The target is ribosomal-protein-alanine N-acetyltransferase from Actinoplanes.

Target sequence: MPDGFVIRDAVPGDRDAVLSFWPHPDRFDRRLASSVSGEESLLVAVHGDLTAGIVGIRWDGGCDDAARPLLYALEIRAEQRGRGGGTALIRHVAGLVADRGFAELTLEVEVANAGAIRLYHRLGFVTAGPHRHVWHSGKSCGIADVLIMHGGAGDLARR

Starting minibinder: MVRIRSYKRDNFVHVVFDFDDGSRVKVSLEVADPDSLSEEDLEQLERLLEKAAASDDRVREKLSEAQELAERLAAR

Predicted complex (target, then binder):
């Protein structure tokens, strides 16, 4: 059991705490609005009085895979990493996905993120396809080599 | 052979390329008003990026052009 983490829906009052380790104010505001409308879910992990992590669910699978909700934006405050917060968030997400009747969920992870990849493998995610590149645009841009990974919702929720 | 599609989300337009080998390239373009883009506008962005979709270097070469086009189309 992750020690002392409470997983709950994000609320407007979480903004400042989340932005201190996930500095995407416009994205936070949009994700919170989408979570209120029910199109997405946005969750925080709280440890004591500290907001330690965030994760989102896109119920439409990122518009590409209606059969597998997409887990995205998983981030743990740097000083809280390695304490089970990521596991707690993923297990909670998997439970929500299973409760809605989905058999699997999916995620994308940069190849360079060895720590996240190790966590996902340990929890039971498997690589579902070849590497792909993701291109983001705006004031900054980048190309990332990513893996697409799938996990069984019921299995992940029990782990 | 490549399957190309696009969609709008928040302040972004995403153009996605699925290749026969199972790989995927997604290009994300931040625009001021993506909801003003029509299906025909999205097809124009898809065509612009089509030749570049096979490699990261080609996507980089077309990124500025695609961003500029998306903003012009959104502003109409």
């Amino acid at each position: 059991m992750p020690d002392g983490f409470v997983i709950r829906d994000a609320v407007p009052g979480d903004r400042d705490a989340v932005l201190s380790f996930w500095p995407h104010p416009d994205r936070f505001d949009r994700r919170l609005a989408s979570s209120v409308s029910g199109e997405e879910s946005l969750l925080v992990a709280v440890h004591g009085d500290l907001t330690a992590g965030i994760v989102g669910i896109r119920w439409d699978g990122g518009c590409d895979d209606a059969a597998r909700p997409l887990l995205y934006a998983l981030e743990i405050r740097a000083e809280q990493r390695g304490r089970g917060g990521g596991t707690a968030l993923i297990r909670h997400v998997a439970g929500l996905v299973a409760d809605r009747g989905f058999a699997e969920l999916t995620l994308e992870v940069e190849v360079a993120n060895a720590g996240a990849i190790r966590l996902y493998h340990r929890l039971g995610f498997v690589t579902a396809g070849p590497h792909r590149h993701v291109w983001h645009s705006g004031k900054s841009c980048g190309i990332a080599d990513v893996l697409i990974m799938h996990g069984g919702a019921g299995d992940l929720a029990r782990r | 052979m490549v399957r190309i599609r696009s969609y709008k989300r928040d302040n972004f337009v995403h153009v996605v390329f699925d290749f026969d080998d199972g790989s995927r390239v997604k290009v994300s373009l931040e625009v001021a008003d993506p909801d003003s883009l029509s299906e025909e506008d999205l097809e124009q962005l898809e065509r612009l990026l089509e030749k570049a979709a096979a490699s990261d270097d080609r996507v980089r070469e077309k990124l500025s052009e695609a961003q500029e086009l998306a903003e012009r189309l959104a502003a109409r």

Nothing here is measured in a lab: the structures and the outcomes alike are computed predictions.

## Mutant 1: position 7

Changing tyrosine 7 to isoleucine, in the binder's first strand, leaves the prediction about level. Neither version is placed reliably on the target, and the starting design remains the running best.

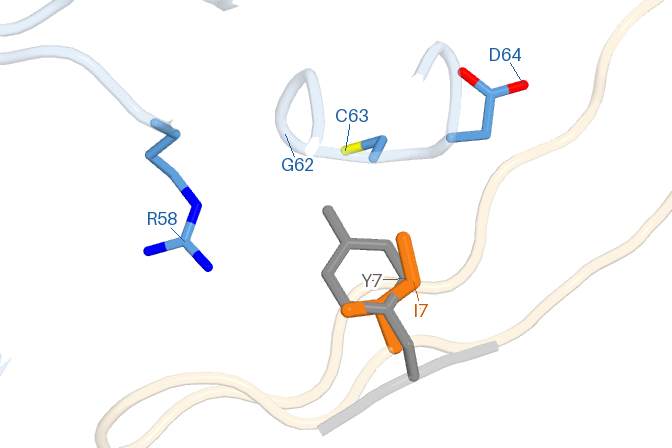
Tyrosine 7 to isoleucine near target Arg58 and Cys63, with the old side chain gray, the new one orange and target residues blue. These views use one predicted model apiece and draw its polar contacts as dashes; the text counts only contacts that most of the models share.

## Mutant 2: positions 28 and 56

Serine 28 to alanine in the third strand, with aspartate 56 to glutamate in the second helix, comes out about even. Docking stays uncertain, and neither mutation is kept.

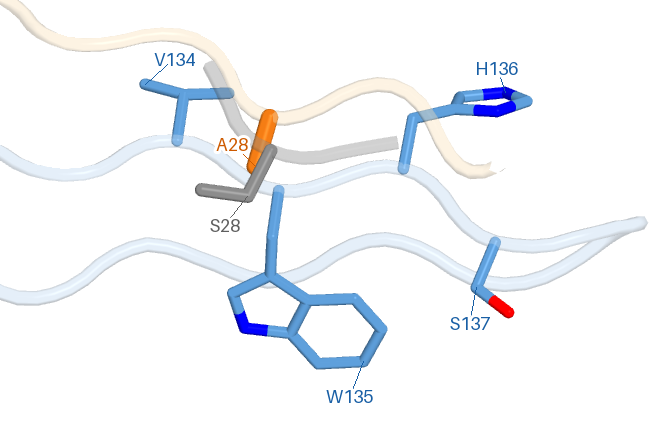
Serine 28 to alanine, with target Val134 through Ser137.

## Mutant 3: position 27

Valine 27 to proline, in the third strand, comes out behind in the prediction. There are no dependable contacts to compare, but proline lacks a backbone NH and may disturb the strand.

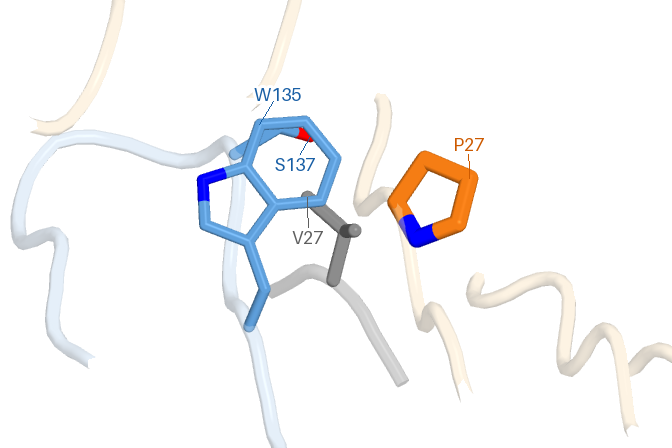
Valine 27 to proline, with target Trp135 and Ser137.

## Mutant 4: positions 16, 22, 23 and 26

This mutant combines valine 16 to glutamine in the second strand with glycine 22 to isoleucine, serine 23 to phenylalanine and lysine 26 to glutamine in the third. It falls behind the start, and with its placement unresolved, contacts offer no explanation.

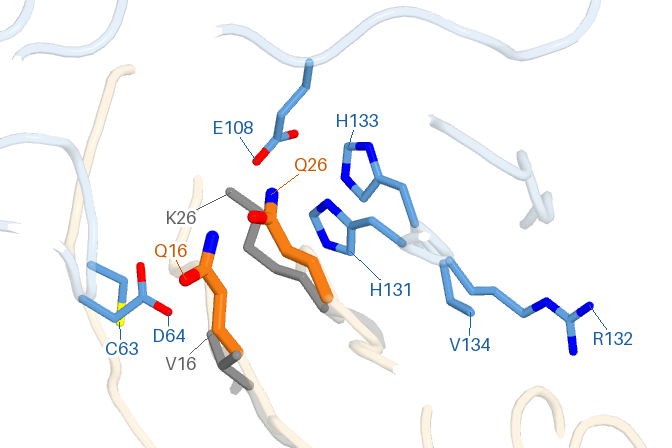
Lysine 26 to glutamine and valine 16 to glutamine, with target Cys63, Glu108 and His133.

## Mutant 5: position 7

Tyrosine 7 to glutamate comes out ahead in the prediction and becomes the running best. The binder now docks in a defined way, with its Glu7 forming a salt bridge to target Arg58 and resting against target Cys63. The negative charge probably supplies an anchor that neither tyrosine nor isoleucine can.

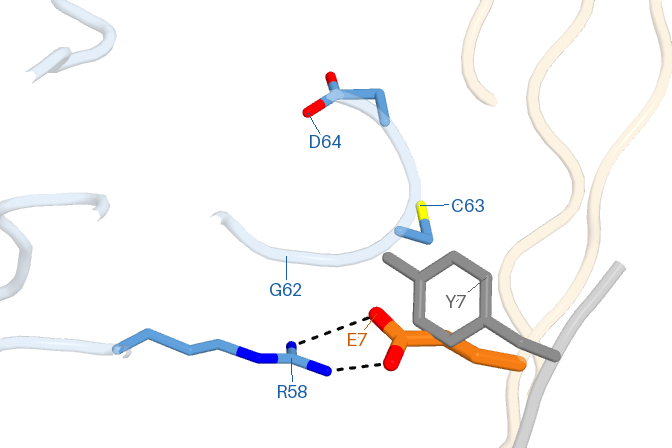
Tyrosine 7 to glutamate, with target Arg58 and Cys63.

## Mutant 6: positions 5, 24, 60 and 67

Arginine 5 to glutamine (first strand), arginine 24 to methionine (third strand), arginine 60 to valine and glutamine 67 to lysine (both second helix) together come out behind. The docking becomes uncertain again. Previously, binder Arg5 hydrogen-bonded to the target's Cys63 backbone, and binder Arg24 paired with target Asp64. Losing these may matter, though no single mutation can be blamed.

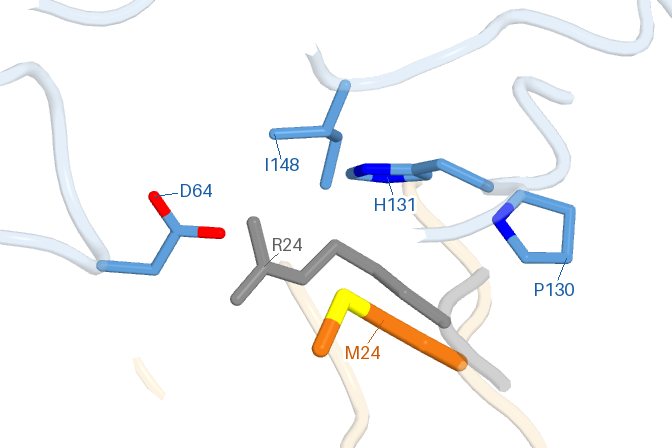
Arginine 24 to methionine, with target Asp64, His131 and Ile148.

## Mutant 7: positions 9 and 60

The prediction puts arginine 9 to tryptophan, in the first strand, plus arginine 60 to leucine ahead, and both are kept. Binder Arg9 paired with target Glu40 but sat near the positive charges of target Arg31 and Arg58. Tryptophan lies against these residues and target Tyr72 and hydrogen-bonds to Glu40, plausibly filling the site without repulsion. Binder Leu60 finds a hydrophobic partner in target Ile143, whereas the arginine only grazed target Cys141. Either mutation could contribute.

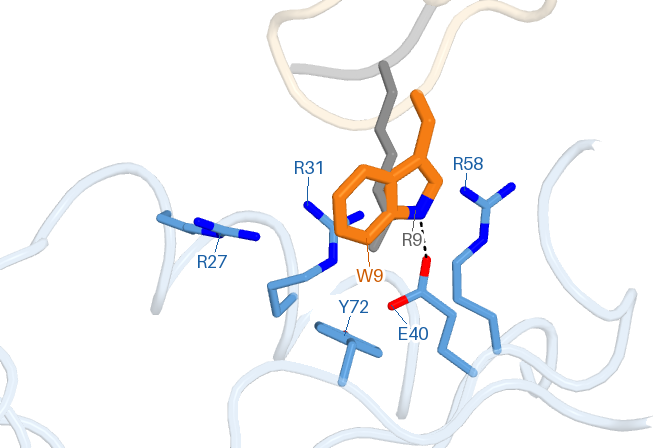
Arginine 9 to tryptophan, with target Arg31, Glu40, Arg58 and Tyr72.

## Mutant 8: position 30

With glutamate 30 to glutamine, in the third strand, the design slips behind the running best. The binder's glutamine retains the backbone pairing with target His136 and the hydrogen bond to target Ser137, but loses the bond to the target's Gly138 backbone. A carboxylate is probably the better acceptor there.

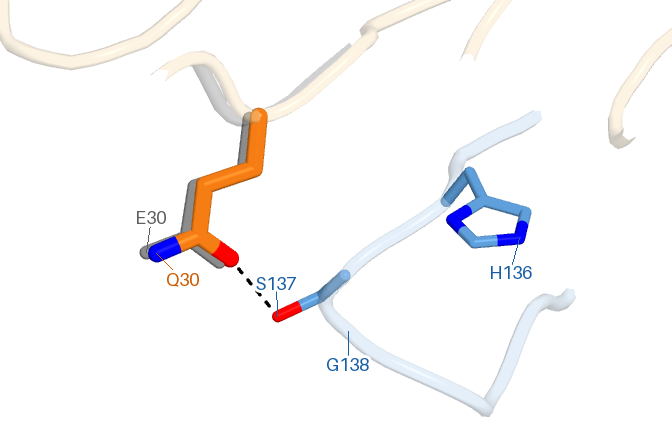
Glutamate 30 to glutamine, with target His136, Ser137 and Gly138.

## Mutant 9: positions 7, 24, 28 and 60

Glutamate 7 to glutamine, arginine 24 to histidine, serine 28 to aspartate and leucine 60 to phenylalanine come out far behind as a set. No reliable docking remains. The mutations remove the charges that paired with target Arg58 and Asp64, and replace the serine that hydrogen-bonded to target His133. Their separate effects are unknown.

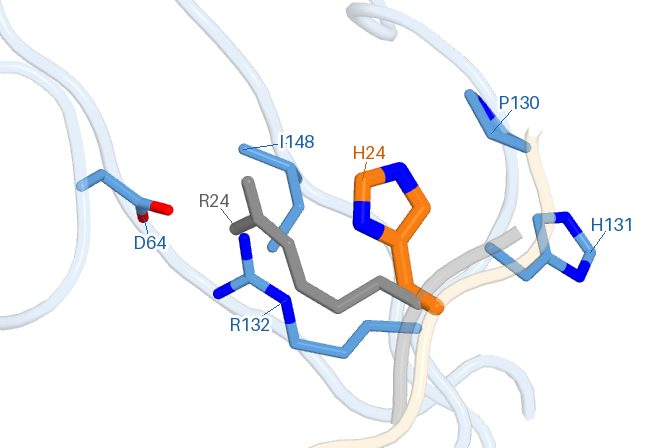
Arginine 24 to histidine, with target Asp64, His131 and Arg132.

## Mutant 10: positions 7 and 9

Reverting glutamate 7 to tyrosine and tryptophan 9 to arginine leaves the design far behind in the prediction. Binder Tyr7 hydrogen-bonds to the target's Gly62 backbone but offers no charge to target Arg58. Binder Arg9 gains salt bridges to target Glu40 and Asp60, yet sits close to Arg58. That target arginine thus trades an acidic partner for a like charge, a likely cost.

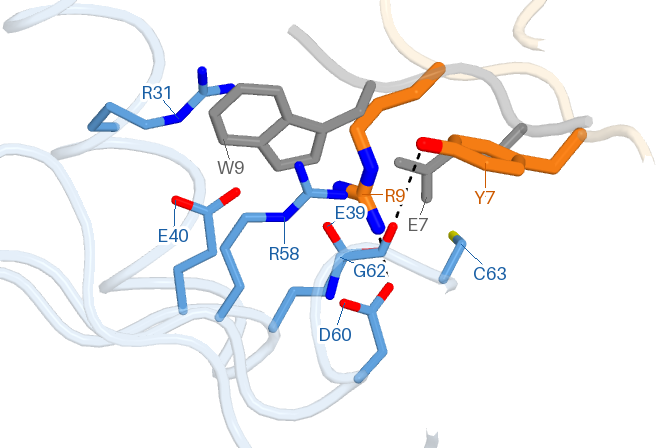
Tryptophan 9 to arginine and glutamate 7 to tyrosine, with target Glu40, Arg58 and Gly62.

## Mutant 11: positions 7 and 11

Glutamate 7 to tryptophan, paired with asparagine 11 to glutamate in the loop after the first strand, comes out far behind. Binder Trp7 still touches target Cys63, but the Arg58 salt bridge is gone. Binder Glu11 exchanges a hydrogen bond to target Arg30 for a salt bridge to target Arg27, which apparently does not compensate.

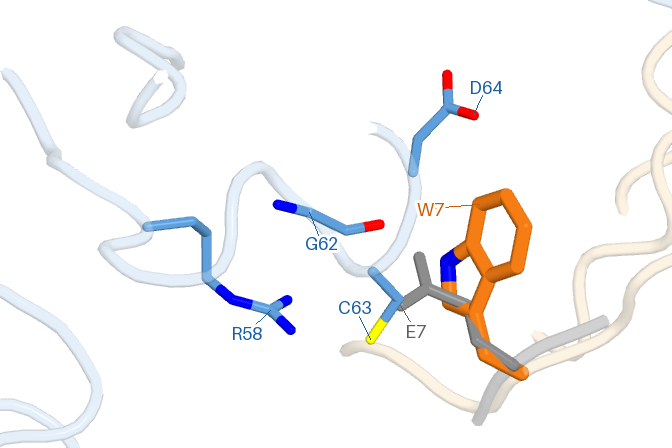
Glutamate 7 to tryptophan, with target Arg58 and Cys63.

## Mutant 12: position 24

On its own, arginine 24 to tyrosine drops the design far behind. The binder's tyrosine preserves the backbone pairing with target Arg132 and the contact with target His131. However, the salt bridge to target Asp64 becomes a neutral hydrogen bond, and contact with target Ile148 disappears. The position seems to need arginine's charge and reach.

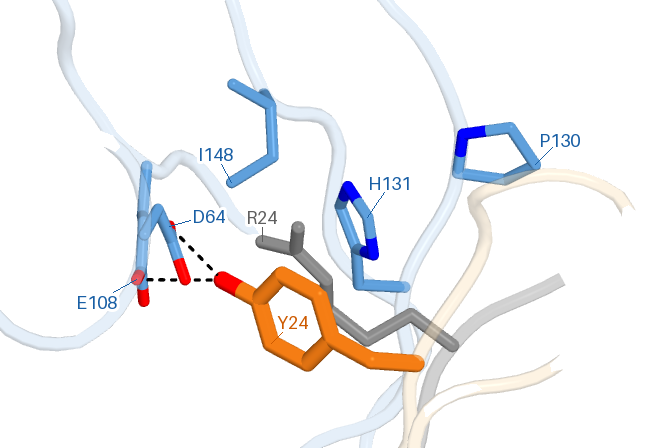
Arginine 24 to tyrosine, with target Asp64, His131 and Ile148.

## Mutant 13: positions 10 and 11

Two loop mutations, aspartate 10 to tryptophan and asparagine 11 to tryptophan, come out behind in the prediction. Binder Asp10 formed salt bridges with target Arg27, Arg30 and Arg31. The new rings lie against this helical patch, and binder Trp10 hydrogen-bonds to target Glu40, but added bulk seems a poor substitute for charge pairing.

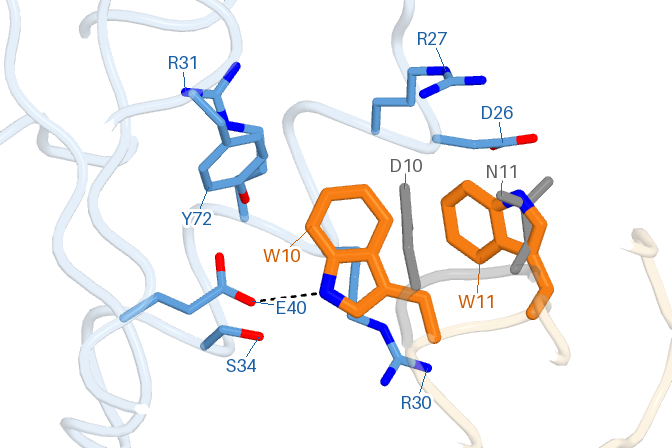
Aspartate 10 and asparagine 11 to tryptophan, with target Arg27, Arg30, Arg31 and Glu40.

## Mutant 14: positions 11 and 36

Asparagine 11 to glycine and serine 36 to arginine, both in loops, move the design ahead and are carried forward. Binder Gly11 gives up the hydrogen bond to target Arg30, but neighbouring Asp10 gains one through its backbone, and binder Phe12 now meets target Ser137. Glycine may let the loop settle differently. Binder position 36 makes no lasting contact either way, though its contribution cannot be excluded.

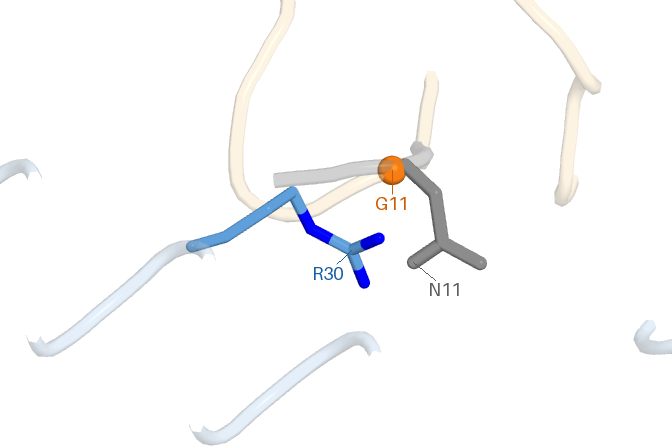
Asparagine 11 to glycine, with target Arg30.

## Mutant 15: position 9

Tryptophan 9 to arginine, this time alone, comes out behind. The binder's arginine pairs with target Glu40, but loses the contact with target Tyr72 and approaches the like charges of target Arg31 and Arg58. This isolates a benefit of tryptophan, probably its broad, uncharged ring.

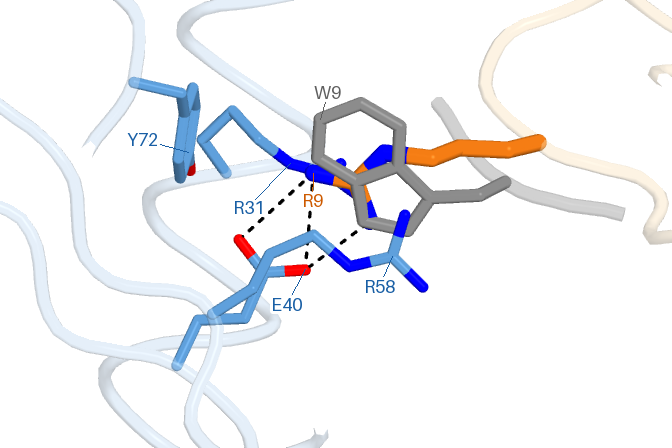
Tryptophan 9 to arginine, with target Arg31, Glu40, Arg58 and Tyr72.

## Mutant 16: position 67

Glutamine 67 to histidine, in the second helix, comes out ahead and joins the running best. Both side chains lie against target His136, so the direct contacts do little to explain the gain, although a ring may fit there better. Elsewhere, binder Arg5 picks up contact with target Cys63, and binder Lys26 a salt bridge to target Asp64.

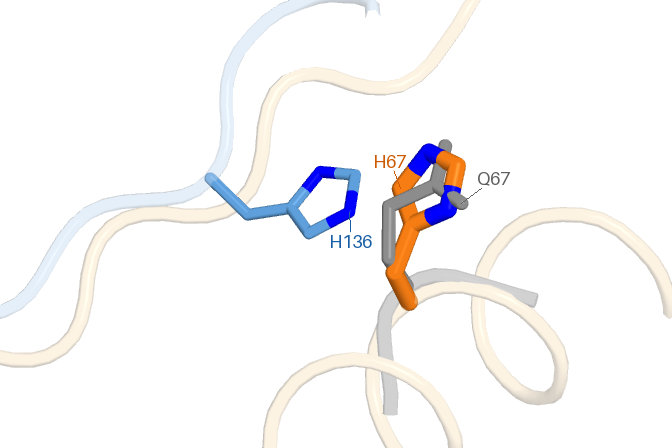
Glutamine 67 to histidine, with target His136.

## Mutant 17: positions 7, 9, 60 and 67

Glutamate 7 to tyrosine, tryptophan 9 to arginine, leucine 60 to arginine and histidine 67 to glutamine together land far behind. The binder shifts on the target, and its Lys26 loses salt bridges to target Asp64 and Glu108. Binder positions 60 and 67 keep their partners, while target Arg58 again faces an arginine and loses its glutamate, which likely explains part of the drop.

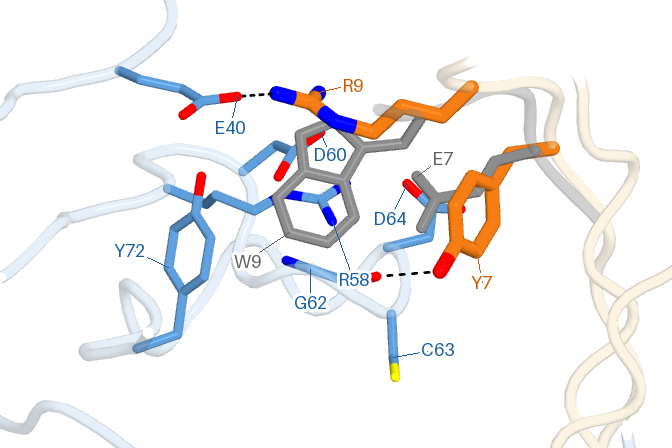
Tryptophan 9 to arginine and glutamate 7 to tyrosine, with target Glu40, Arg58 and Tyr72.

## Mutant 18: positions 16, 23, 54 and 63

Valine 16 to isoleucine, serine 23 to glutamate, alanine 54 to arginine (in a loop) and leucine 63 to methionine (second helix) come out ahead, and all are kept. Binder Met63 retains leucine's contacts with target Val134, His136 and Cys141 and adds Trp135, perhaps through its longer, flexible chain. Binder Ile16 only brushes target Cys63, and binder positions 23 and 54 have no persistent partners. The Asp64 salt bridge from binder Lys26 gives way to one from Arg5. Credit belongs to the set.

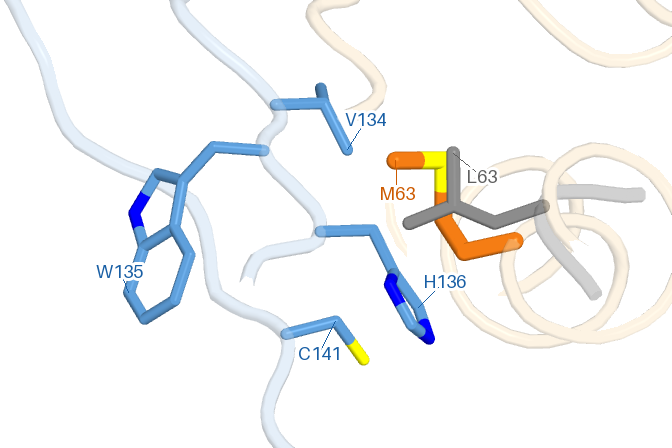
Leucine 63 to methionine, with target Val134, Trp135, His136 and Cys141.

## Mutant 19: positions 26 and 60

Lysine 26 to isoleucine with leucine 60 to alanine comes out far behind in the prediction. Binder Ile26 keeps the backbone pairing with target Arg132 and Val134 but cannot form the salt bridge to target Glu108. Binder Ala60 no longer reaches target Gly142 or Ile143. Either loss could be responsible.

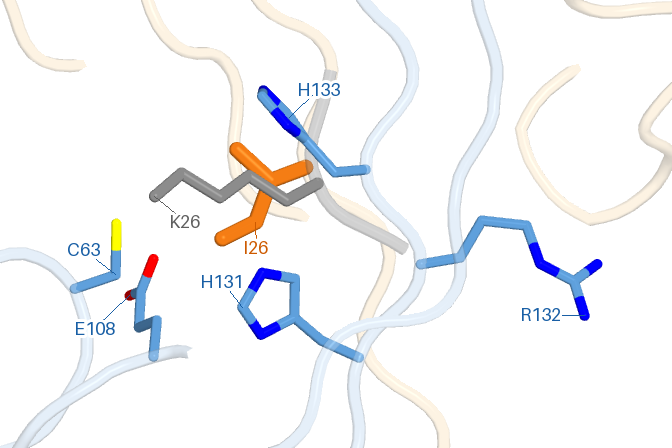
Lysine 26 to isoleucine, with target Glu108, Arg132 and His133.

## What the predictions favor

The best design overall is mutant 18, far ahead of the start and with a confidently predicted interface.

Final sequence: MVRIRSEKWDGFVHVIFDFDDGERVKVSLEVADPDRLSEEDLEQLERLLEKAARSDDRVLEKMSEAHELAERLAAR

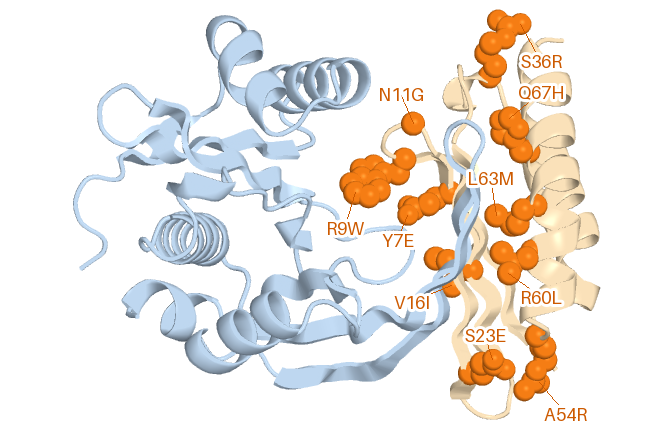
The final complex, with the target pale blue, the binder pale orange and side chains that differ from the start as orange spheres.

The predictions favor a binder whose third strand pairs, backbone to backbone, with target Arg132, Val134 and His136. Along that strand, single mutations support Arg24, facing target Asp64, and Glu30, facing target Ser137 and Gly138. Binder Lys26 pairs with target Glu108, and Ser28 with target His133, though neither is tested alone.

The first strand and its loop do best with acids at binder positions 7 and 10, facing target Arg58 and the Arg30 and Arg31 patch, and with tryptophan at 9 against target Leu70 and Tyr72. Binder Arg3 and Arg5 add positive charge beside target Asp64. On the second helix, the favored design sets hydrophobic Val59, Leu60 and Met63 against target Val134 and the Cys141 to Ile143 stretch, Asp56 against target Arg132, and His67 against target His136.

The changes to avoid are arginine at binder position 9, proline at 27, and swaps that trade the salt bridges at 7, 10, 24 or 26 for neutral bulk.